Biochemist: The target is CutA, the divalent-cation tolerance protein of Anaplasma phagocytophilum. Its sequence is: MSSTLLLIYTTMPDHDSARNMSELLLREKLISCSNIINGITSMYIWNGDINTSTECIVIMKTTASLYEDIAKKIKELHPYNTPAIFSIPTHNCDPEFLKWVNSSTDRDIDC

The starting binder is a nanobody, numbered sequentially rather than by an antibody scheme: EVQLVESGGGVVQPGGSLRLSCVASRIIVSDNGMAWYRQTPGNQRDWLATISKTGGTMYADSVKGRFTVSRDNAKNTVYLQMNSLRPEDTALYYCRDVQNNYWGQGTLVTVSS

A model of the two together, with the target as the first chain:
Amino acid sequence: MSSTLLLIYTTMPDHDSARNMSELLLREKLISCSNIINGITSMYIWNGDINTSTECIVIMKTTASLYEDIAKKIKELHPYNTPAIFSIPTHNCDPEFLKWVNSSTDRDIDC
Amino acid sequence: EVQLVESGGGVVQPGGSLRLSCVASRIIVSDNGMAWYRQTPGNQRDWLATISKTGGTMYADSVKGRFTVSRDNAKNTVYLQMNSLRPEDTALYYCRDVQNNYWGQGTLVTVSS
């Protein structure tokens, strides 16, 4: 079914760059909305040591058919060499919200 | 060791222009996302512009249309062209290798009459 709500996750190094990327994706109708969570602590192993940084989480809502276009665009803009980009399909979604997501991302408008 | 050296700062009147340069050593600017930030006393560093390794650019709303980030791969240099400068643009300007979190030491821009 092409009607499943998809969440797309990425991280950004700061709030203003996260906002700017979200705006570009919204204007291209690739996503219906973006939630930006500031001030997260990211921890990972690099060269045998635990590294810590402050980042933002960006959670975007869209349809499953758009994942590849969105991932391509994020890679084109992203300041990281290998950004975390992945999707989470939802099990259930309120029908009126899903209708709004579909209309907000309708790139194939009947002429 | 990796070094990012900013230059081109100075004193300029409102409405003027400056071009900042960030010369990199021990990294290749075309292989990395590079960004410009600025900082005023007592405040956090503010993001201004990013150029990704593929050449995509993003700009903060406060500078969009006035500042342009670019790079010259042959010179291993990132630029920030700053036009229509305002007194509120007065700050210490930093270049950053975003993935590896390397920062330059900054170049001071003062916009005053």
């Amino acid at each position: 079914m092409s009607s499943t709500l998809l969440l797309i996750y990425t991280t950004m190094p700061d709030h203003d760059s996260a906002r700017n990327m979200s705006e570009l994706l919204l204007r291209e109708k690739l996503i219906s909305c973006s939630n930006i969570i500031n001030g997260i602590t990211s921890m990972y192993i690099w060269n045998g040591d635990i590294n810590t940084s402050t980042e933002c989480i960006v959670i975007m809502k869209t349809t499953a058919s758009l994942y590849e276009d969105i991932a391509k665009k994020i890679k084109e803009l992203h300041p990281y060499n290998t950004p975390a980009i992945f999707s989470i399909p939802t099990h259930n979604c309120d029908p009126e919200f899903l209708k709004w997501v579909n209309s907000s991302t309708d790139r194939d408008i009947d002429c | 060791e990796v070094q990012l050296v900013e230059s081109g700062g100075g004193v300029v009147q409102p409405g003027g222009s400056l071009r900042l340069s960030c010369v990199a050593s021990r990294i290749i600017v075309s292989d990395n996302g590079m960004a410009w930030y600025r900082q005023t006393p007592g405040n956090q560093r503010d993001w201004l512009a990013t150029i990704s390794k593929t050449g995509g650019t993003m700009y903060a709303d406060s500078v969009k249309g006035r500042f342009t980030v670019s790079r010259d791969n042959a010179k291993n240099t990132v630029y920030l062209q700053m036009n229509s400068l305002r007194p509120e643009d007065t700050a210490l300007y930093y270049c950053r290798d975003v993935q590896n979190n390397y920062w330059g030491q900054g170049t001071l821009v003062t916009v005053s009459s």

Where does it sit?

Structural biologist: The structures and outcomes here are all predictions, untested by experiment. The site includes two helical stretches of the target, D16 to L24 and K75 to L77, and the loops holding P13, D14 and H78 to T82. The binder's CDR2 lies against the helices and target P79, while CDR1 and CDR3 approach the loops. Its framework residues Y37, W47 and D61 meet the target between D14 and N20.

Biochemist: The first step is N32Y+T50Q, in CDR1 and CDR2. How does it fare?

Structural biologist: It ranks better and becomes the baseline. Binder Q50 keeps threonine's contact with target P79, and its longer amide side chain hydrogen-bonds to the target's L77 backbone. Y32 gives up asparagine's hydrogen bond to target N81 and only grazes it. Elsewhere, binder Y37 nestles against target D14 and binder R96 forms a salt bridge with it, while binder Q99 leaves target Y80. Neither swap can take the credit alone.

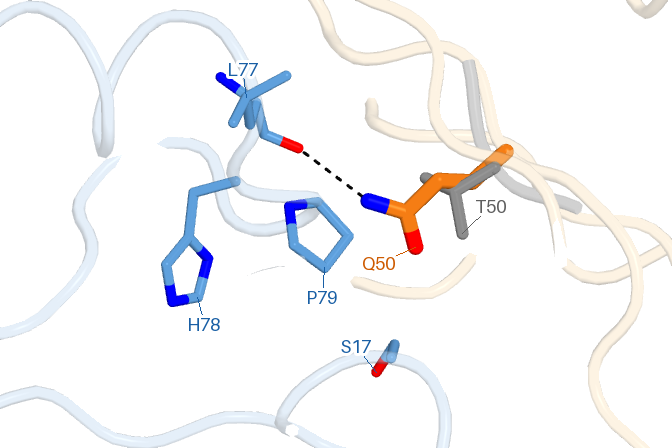
T50Q near target S17, L77, H78 and P79, with the old side chain gray, the new one orange and target residues blue. These views use one predicted model apiece and draw its polar contacts as dashes; the discussion ignores those that don't recur across predictions.

Biochemist: What about T54L, in CDR2?

Structural biologist: The design ranks better again, so L54 joins the baseline. Threonine's hydrogen bond to the target's E76 backbone goes, and leucine rests against target K75 and E76. Both are charged but have nonpolar stems, and covering those probably outweighs the lost bond.

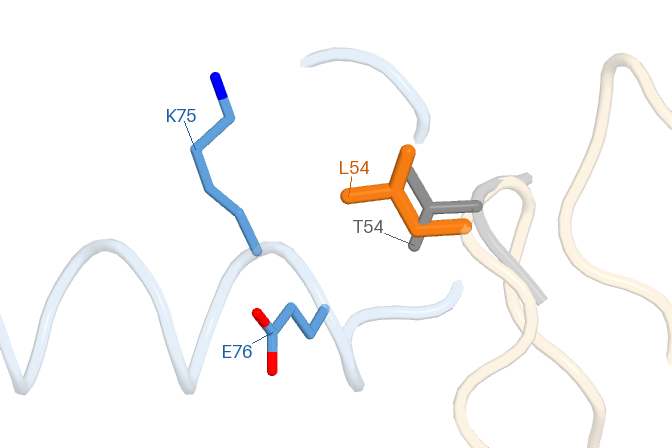
T54L beside target K75 and E76.

Biochemist: And G33D+S52T+V98Y, one swap in each CDR?

Structural biologist: That ranks far worse, with no reliable placement on the target. In the baseline, binder G33 skims target P79 and N81, S52 hydrogen-bonds to the target's E76 backbone and touches L77, and V98 sits against target P13, P79 and Y80. Every swap adds bulk, so crowding is plausible, but I can't say where.

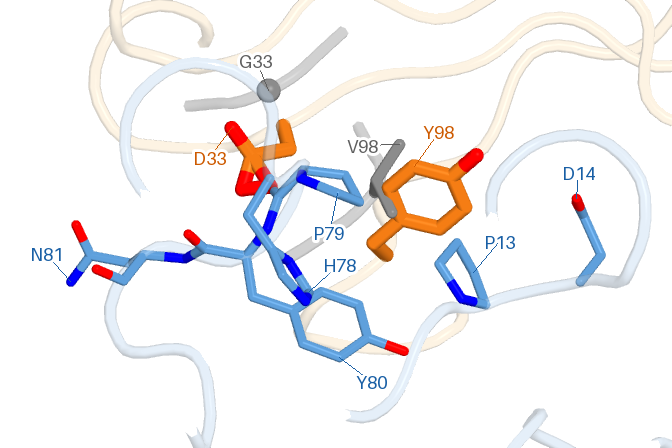
V98Y and G33D near target P13, D14, P79, Y80 and N81.

Biochemist: How does D31F+S52I+Q99K do?

Structural biologist: It also ranks far worse, and its position is uncertain. Isoleucine lacks the hydroxyl that binder S52 offers the target's E76 backbone. Binder D31 and Q99 both hydrogen-bond to target N81 in the baseline, D31 through its backbone and Q99 through its side chain. Any of the swaps could be responsible.

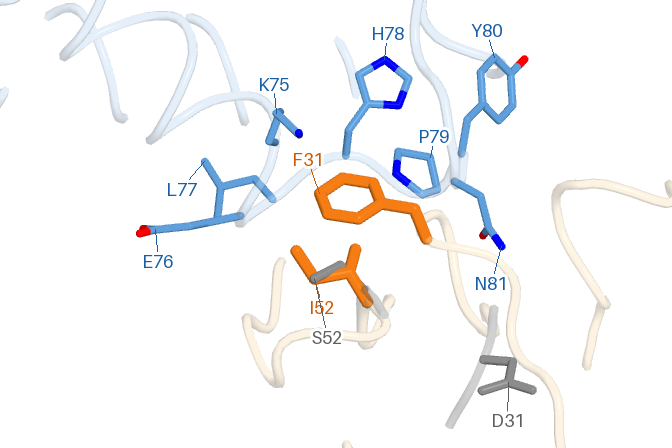
S52I and D31F, overlaid on the earlier design's pose, near target E76, L77 and N81.

Biochemist: What does S52R do by itself?

Structural biologist: This single swap ranks far worse, leaving no dependable model of the complex. Serine fits against target L77 while bonding to the E76 backbone. Arginine can donate hydrogen bonds too, but is probably much too long for that space.

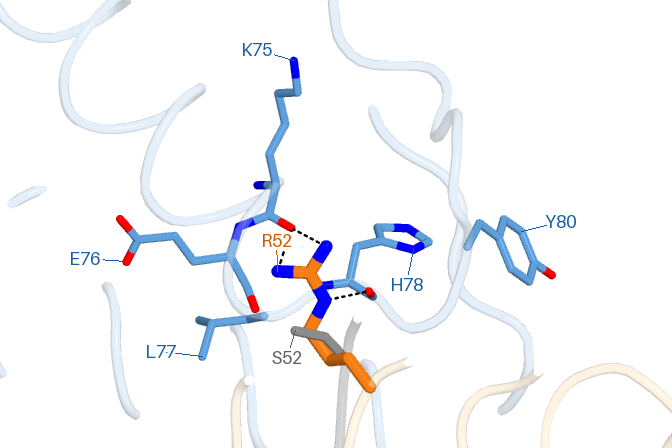
S52R near target K75, E76, L77 and H78.

Biochemist: And in the combination D31L+S52R+K53S?

Structural biologist: The result again ranks far worse, with no settled pose. Binder K53 only brushes target N81 in the baseline, and D31 bonds to it through backbone atoms. Since S52R is damaging alone, we learn only that the other swaps don't rescue it.

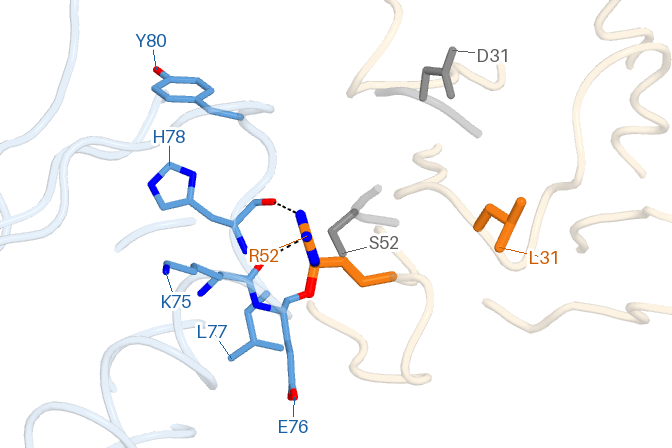
S52R and D31L, with target K75, E76, L77, H78 and Y80.

Biochemist: Next is Q50L+K53R+Y59D, all in CDR2.

Structural biologist: This one ranks better, and all three swaps enter the baseline. Binder L50 loses glutamine's bond to the target's L77 backbone but stays against P79, whose nonpolar ring may suit leucine. R53, like the lysine, hardly reaches target N81, and D59 keeps tyrosine's backbone hydrogen bond to target N20. These contacts don't explain the gain, and no swap is isolated.

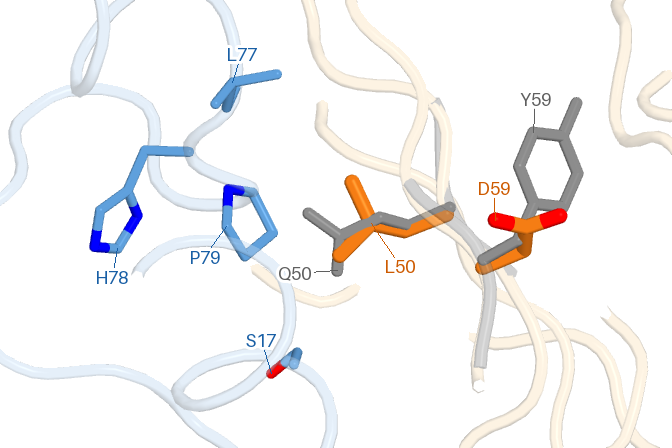
Q50L and Y59D, with target S17, L77, H78 and P79.

Biochemist: What happens with S52D+R96N?

Structural biologist: It ranks far worse, and the binder can't be placed with confidence. Aspartate can't normally donate serine's hydrogen bond, and would put a negative charge near the target's E76 backbone oxygen. Binder R96, in CDR3, only grazes target P13 and D14 in this baseline, so I suspect S52D, though the pair can't be separated.

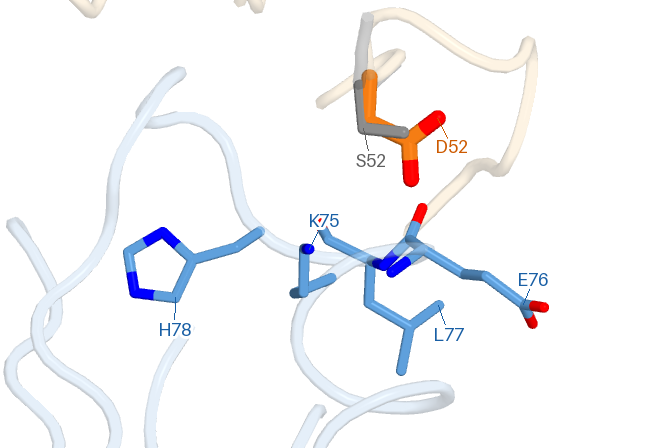
S52D, overlaid on the earlier design's pose, near target K75, E76, L77 and H78.

Biochemist: How about G33Q alone, in CDR1?

Structural biologist: Far worse is how it ranks, without a trustworthy pose. In the current baseline, binder G33 makes a backbone-to-backbone hydrogen bond with target P79. Having no side chain probably lets glycine come that close, or adopt a bend that glutamine resists.

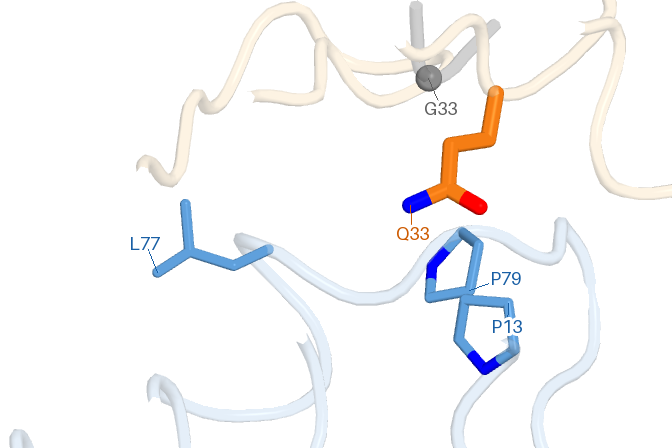
G33Q near target P13, L77 and P79.

Biochemist: And G33I, a nonpolar residue there?

Structural biologist: It too ranks far worse and has no clear placement. With polar and nonpolar side chains faring alike, the likely issue is room or backbone shape where the binder meets target P79.

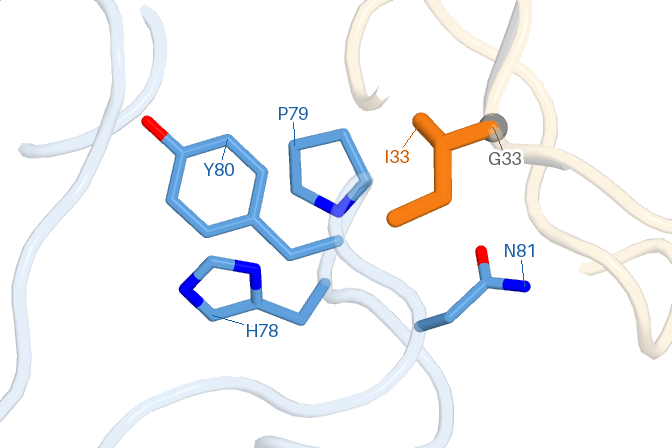
G33I, overlaid on the earlier design's pose, near target H78, P79, Y80 and N81.

Biochemist: What comes of G33S+S52H+R96S?

Structural biologist: A design that ranks far worse, with its docking unresolved. The binder's glycine at target P79 and serine at target E76 both grow, while the arginine near target D14 shrinks. This can't tell us whether a serine alone would fit at 33.

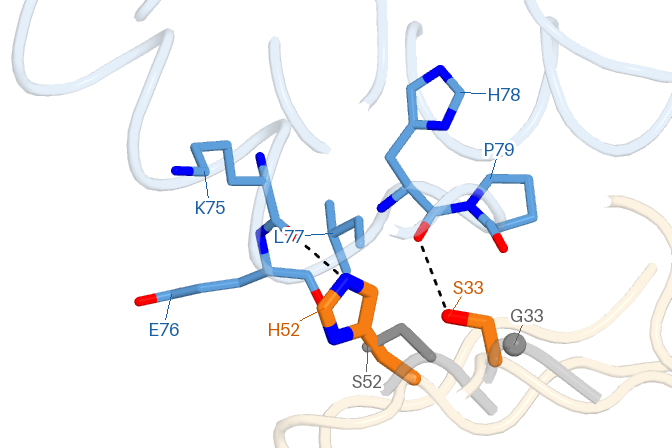
S52H and G33S near target E76, L77, H78 and P79.

Biochemist: Then D59E, in CDR2?

Structural biologist: It ranks about the same, so the baseline keeps D59. Both residues hydrogen-bond to target N20 through their backbone, as tyrosine does, which probably explains why an extra methylene matters little.

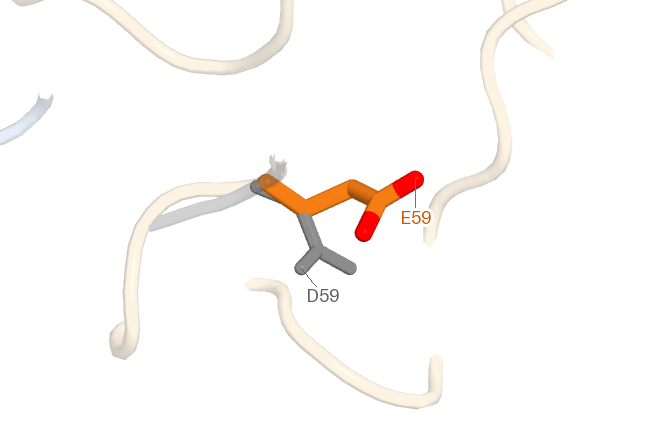
D59E, with no target residue close enough to be drawn.

Biochemist: Where does D31R+G33N+R53L land?

Structural biologist: It ranks far worse, with no credible pose. The swaps reverse the charge at binder 31 and remove it at 53, both beside target N81. Losing the glycine next to target P79 could be enough, judging by the single swaps there.

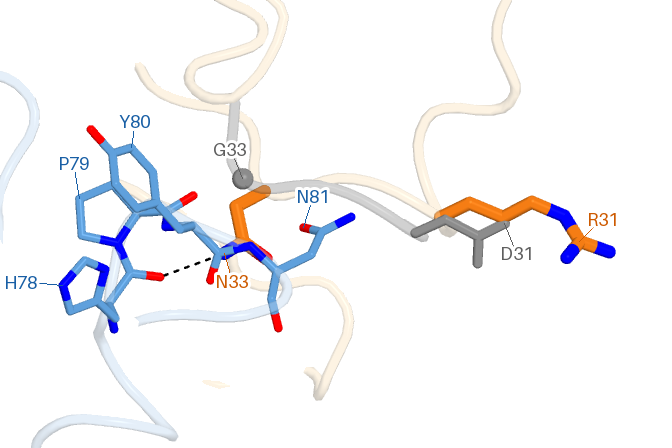
G33N and D31R near target H78, P79, Y80 and N81.

Biochemist: And G33Q+R53G+R96K?

Structural biologist: That also ranks far worse and lacks a firm placement. G33Q does this unaided, and replacing the binder's arginines, which lightly touch target N81, P13 and D14, doesn't compensate.

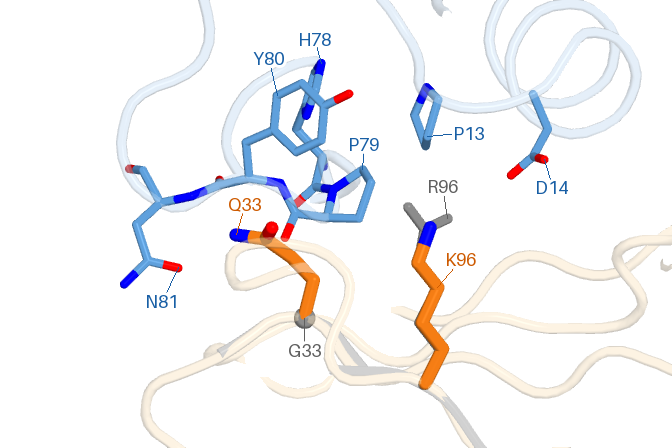
G33Q and R96K, overlaid on the earlier design's pose, near target P13, D14, P79 and N81.

Biochemist: What about G33T+R53Y+L54F?

Structural biologist: The variant ranks far worse, and where it sits is unclear. Aromatic rings replace the binder's arginine near target N81 and its leucine against target E76. They may fit poorly, but the loss of G33 prevents judging them.

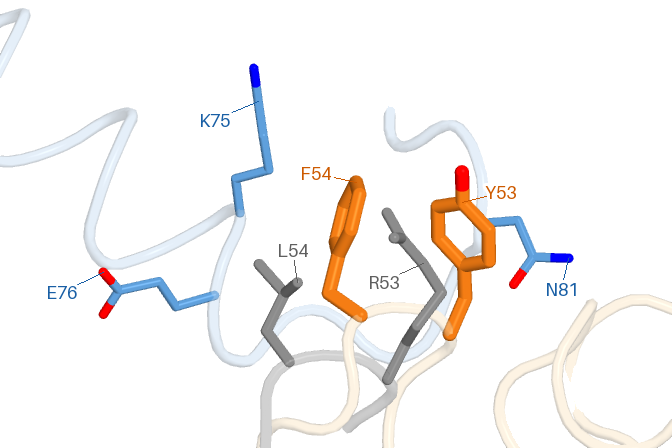
R53Y and L54F near target K75, E76 and N81.

Biochemist: How do two tyrosines fare, G33Y+R96Y?

Structural biologist: They rank far worse, with no convincing complex. A ring at binder 33 would probably obstruct the backbone's approach to target P79. The effect of tyrosine at 96, near target P13 and D14, stays unknown.

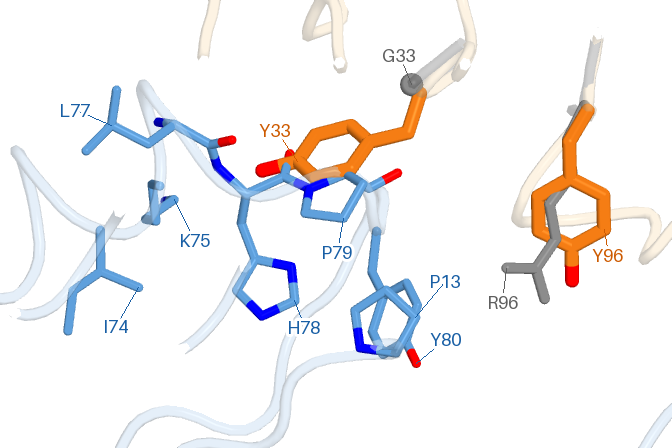
G33Y and R96Y, overlaid on the earlier design's pose, near target P13, L77, H78, P79 and Y80.

Biochemist: And L54G+R96L+V98I, across CDR2 and CDR3?

Structural biologist: It ranks far worse, though here there is a pose to read. Binder G54 loses leucine's contact with target E76, and L96 makes no lasting contact. I98 keeps valine's partners, target P13, P79 and Y80. Binder R53 settles against target N81, while binder Y37 loses its close fit against target D14. The losses at E76 and D14 may both matter.

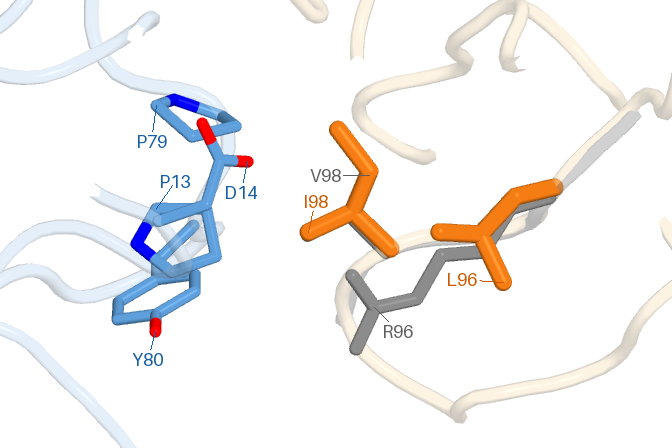
V98I and R96L near target P13, D14, P79 and Y80.

Biochemist: What does L50Y+M58T do, in CDR2?

Structural biologist: It ranks far worse, and no pose is well supported. In the baseline, binder M58 spreads across target N20, M21, L24 and L77, a largely nonpolar patch that short, polar threonine is unlikely to cover. Tyrosine may also be too bulky where binder L50 meets target P79. Either could explain it.

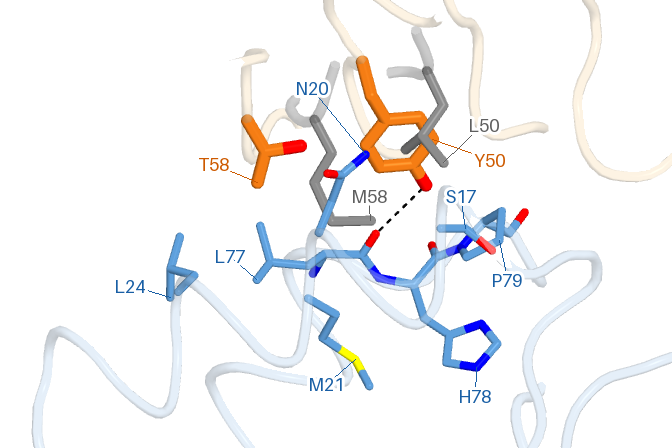
M58T and L50Y near target N20, M21, L24, L77 and P79.

Biochemist: So which design is best overall?

Structural biologist: The baseline from step seven, which differs from the start by N32Y+T50L+K53R+T54L+Y59D. It ranks far better than the starting design, and its interface is confidently predicted. Its sequence is: EVQLVESGGGVVQPGGSLRLSCVASRIIVSDYGMAWYRQTPGNQRDWLALISRLGGTMDADSVKGRFTVSRDNAKNTVYLQMNSLRPEDTALYYCRDVQNNYWGQGTLVTVSS

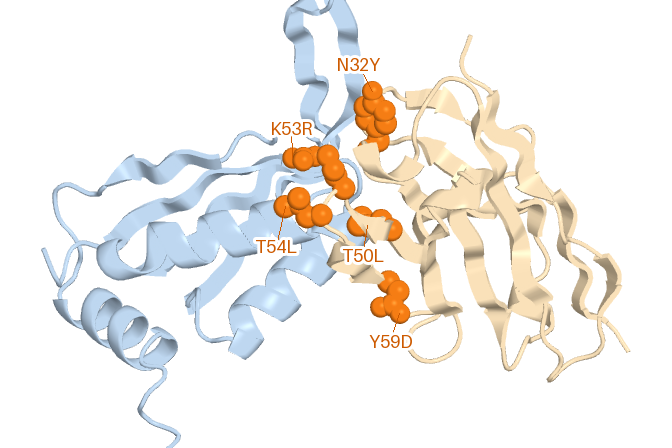
The final complex, with the target pale blue, the binder pale orange and side chains that differ from the start as orange spheres.

Biochemist: What does this target want from a binder?

Structural biologist: The predictions favor a close approach to the target's E76 to N81 stretch. That means glycine at binder 33, bonding to the P79 backbone, and serine at 52, bonding to the E76 backbone. Binder D31, G56 and Q99 add hydrogen bonds along the same stretch, and Y32 rests against target N81.

Around these, they favor medium-sized nonpolar side chains: leucine at binder 50 on target P79, leucine at 54 on E76, methionine at 58 over M21, L24 and L77, and valine at 98 against P13, P79 and Y80. Of those, only L54 has a single swap supporting it. Binder 59 reaches target N20 through its backbone and takes aspartate or glutamate about equally well. In the framework, Y37 bonds to target D14, W47 covers D14 to N20, and D61 pairs with R19 despite the like charge of nearby E23, though no step varies them.

Above all, the predictions argue against adding bulk at binder 33 or 52. Every variant that does so ranks far worse, with G33Q, G33I and S52R each sufficient alone.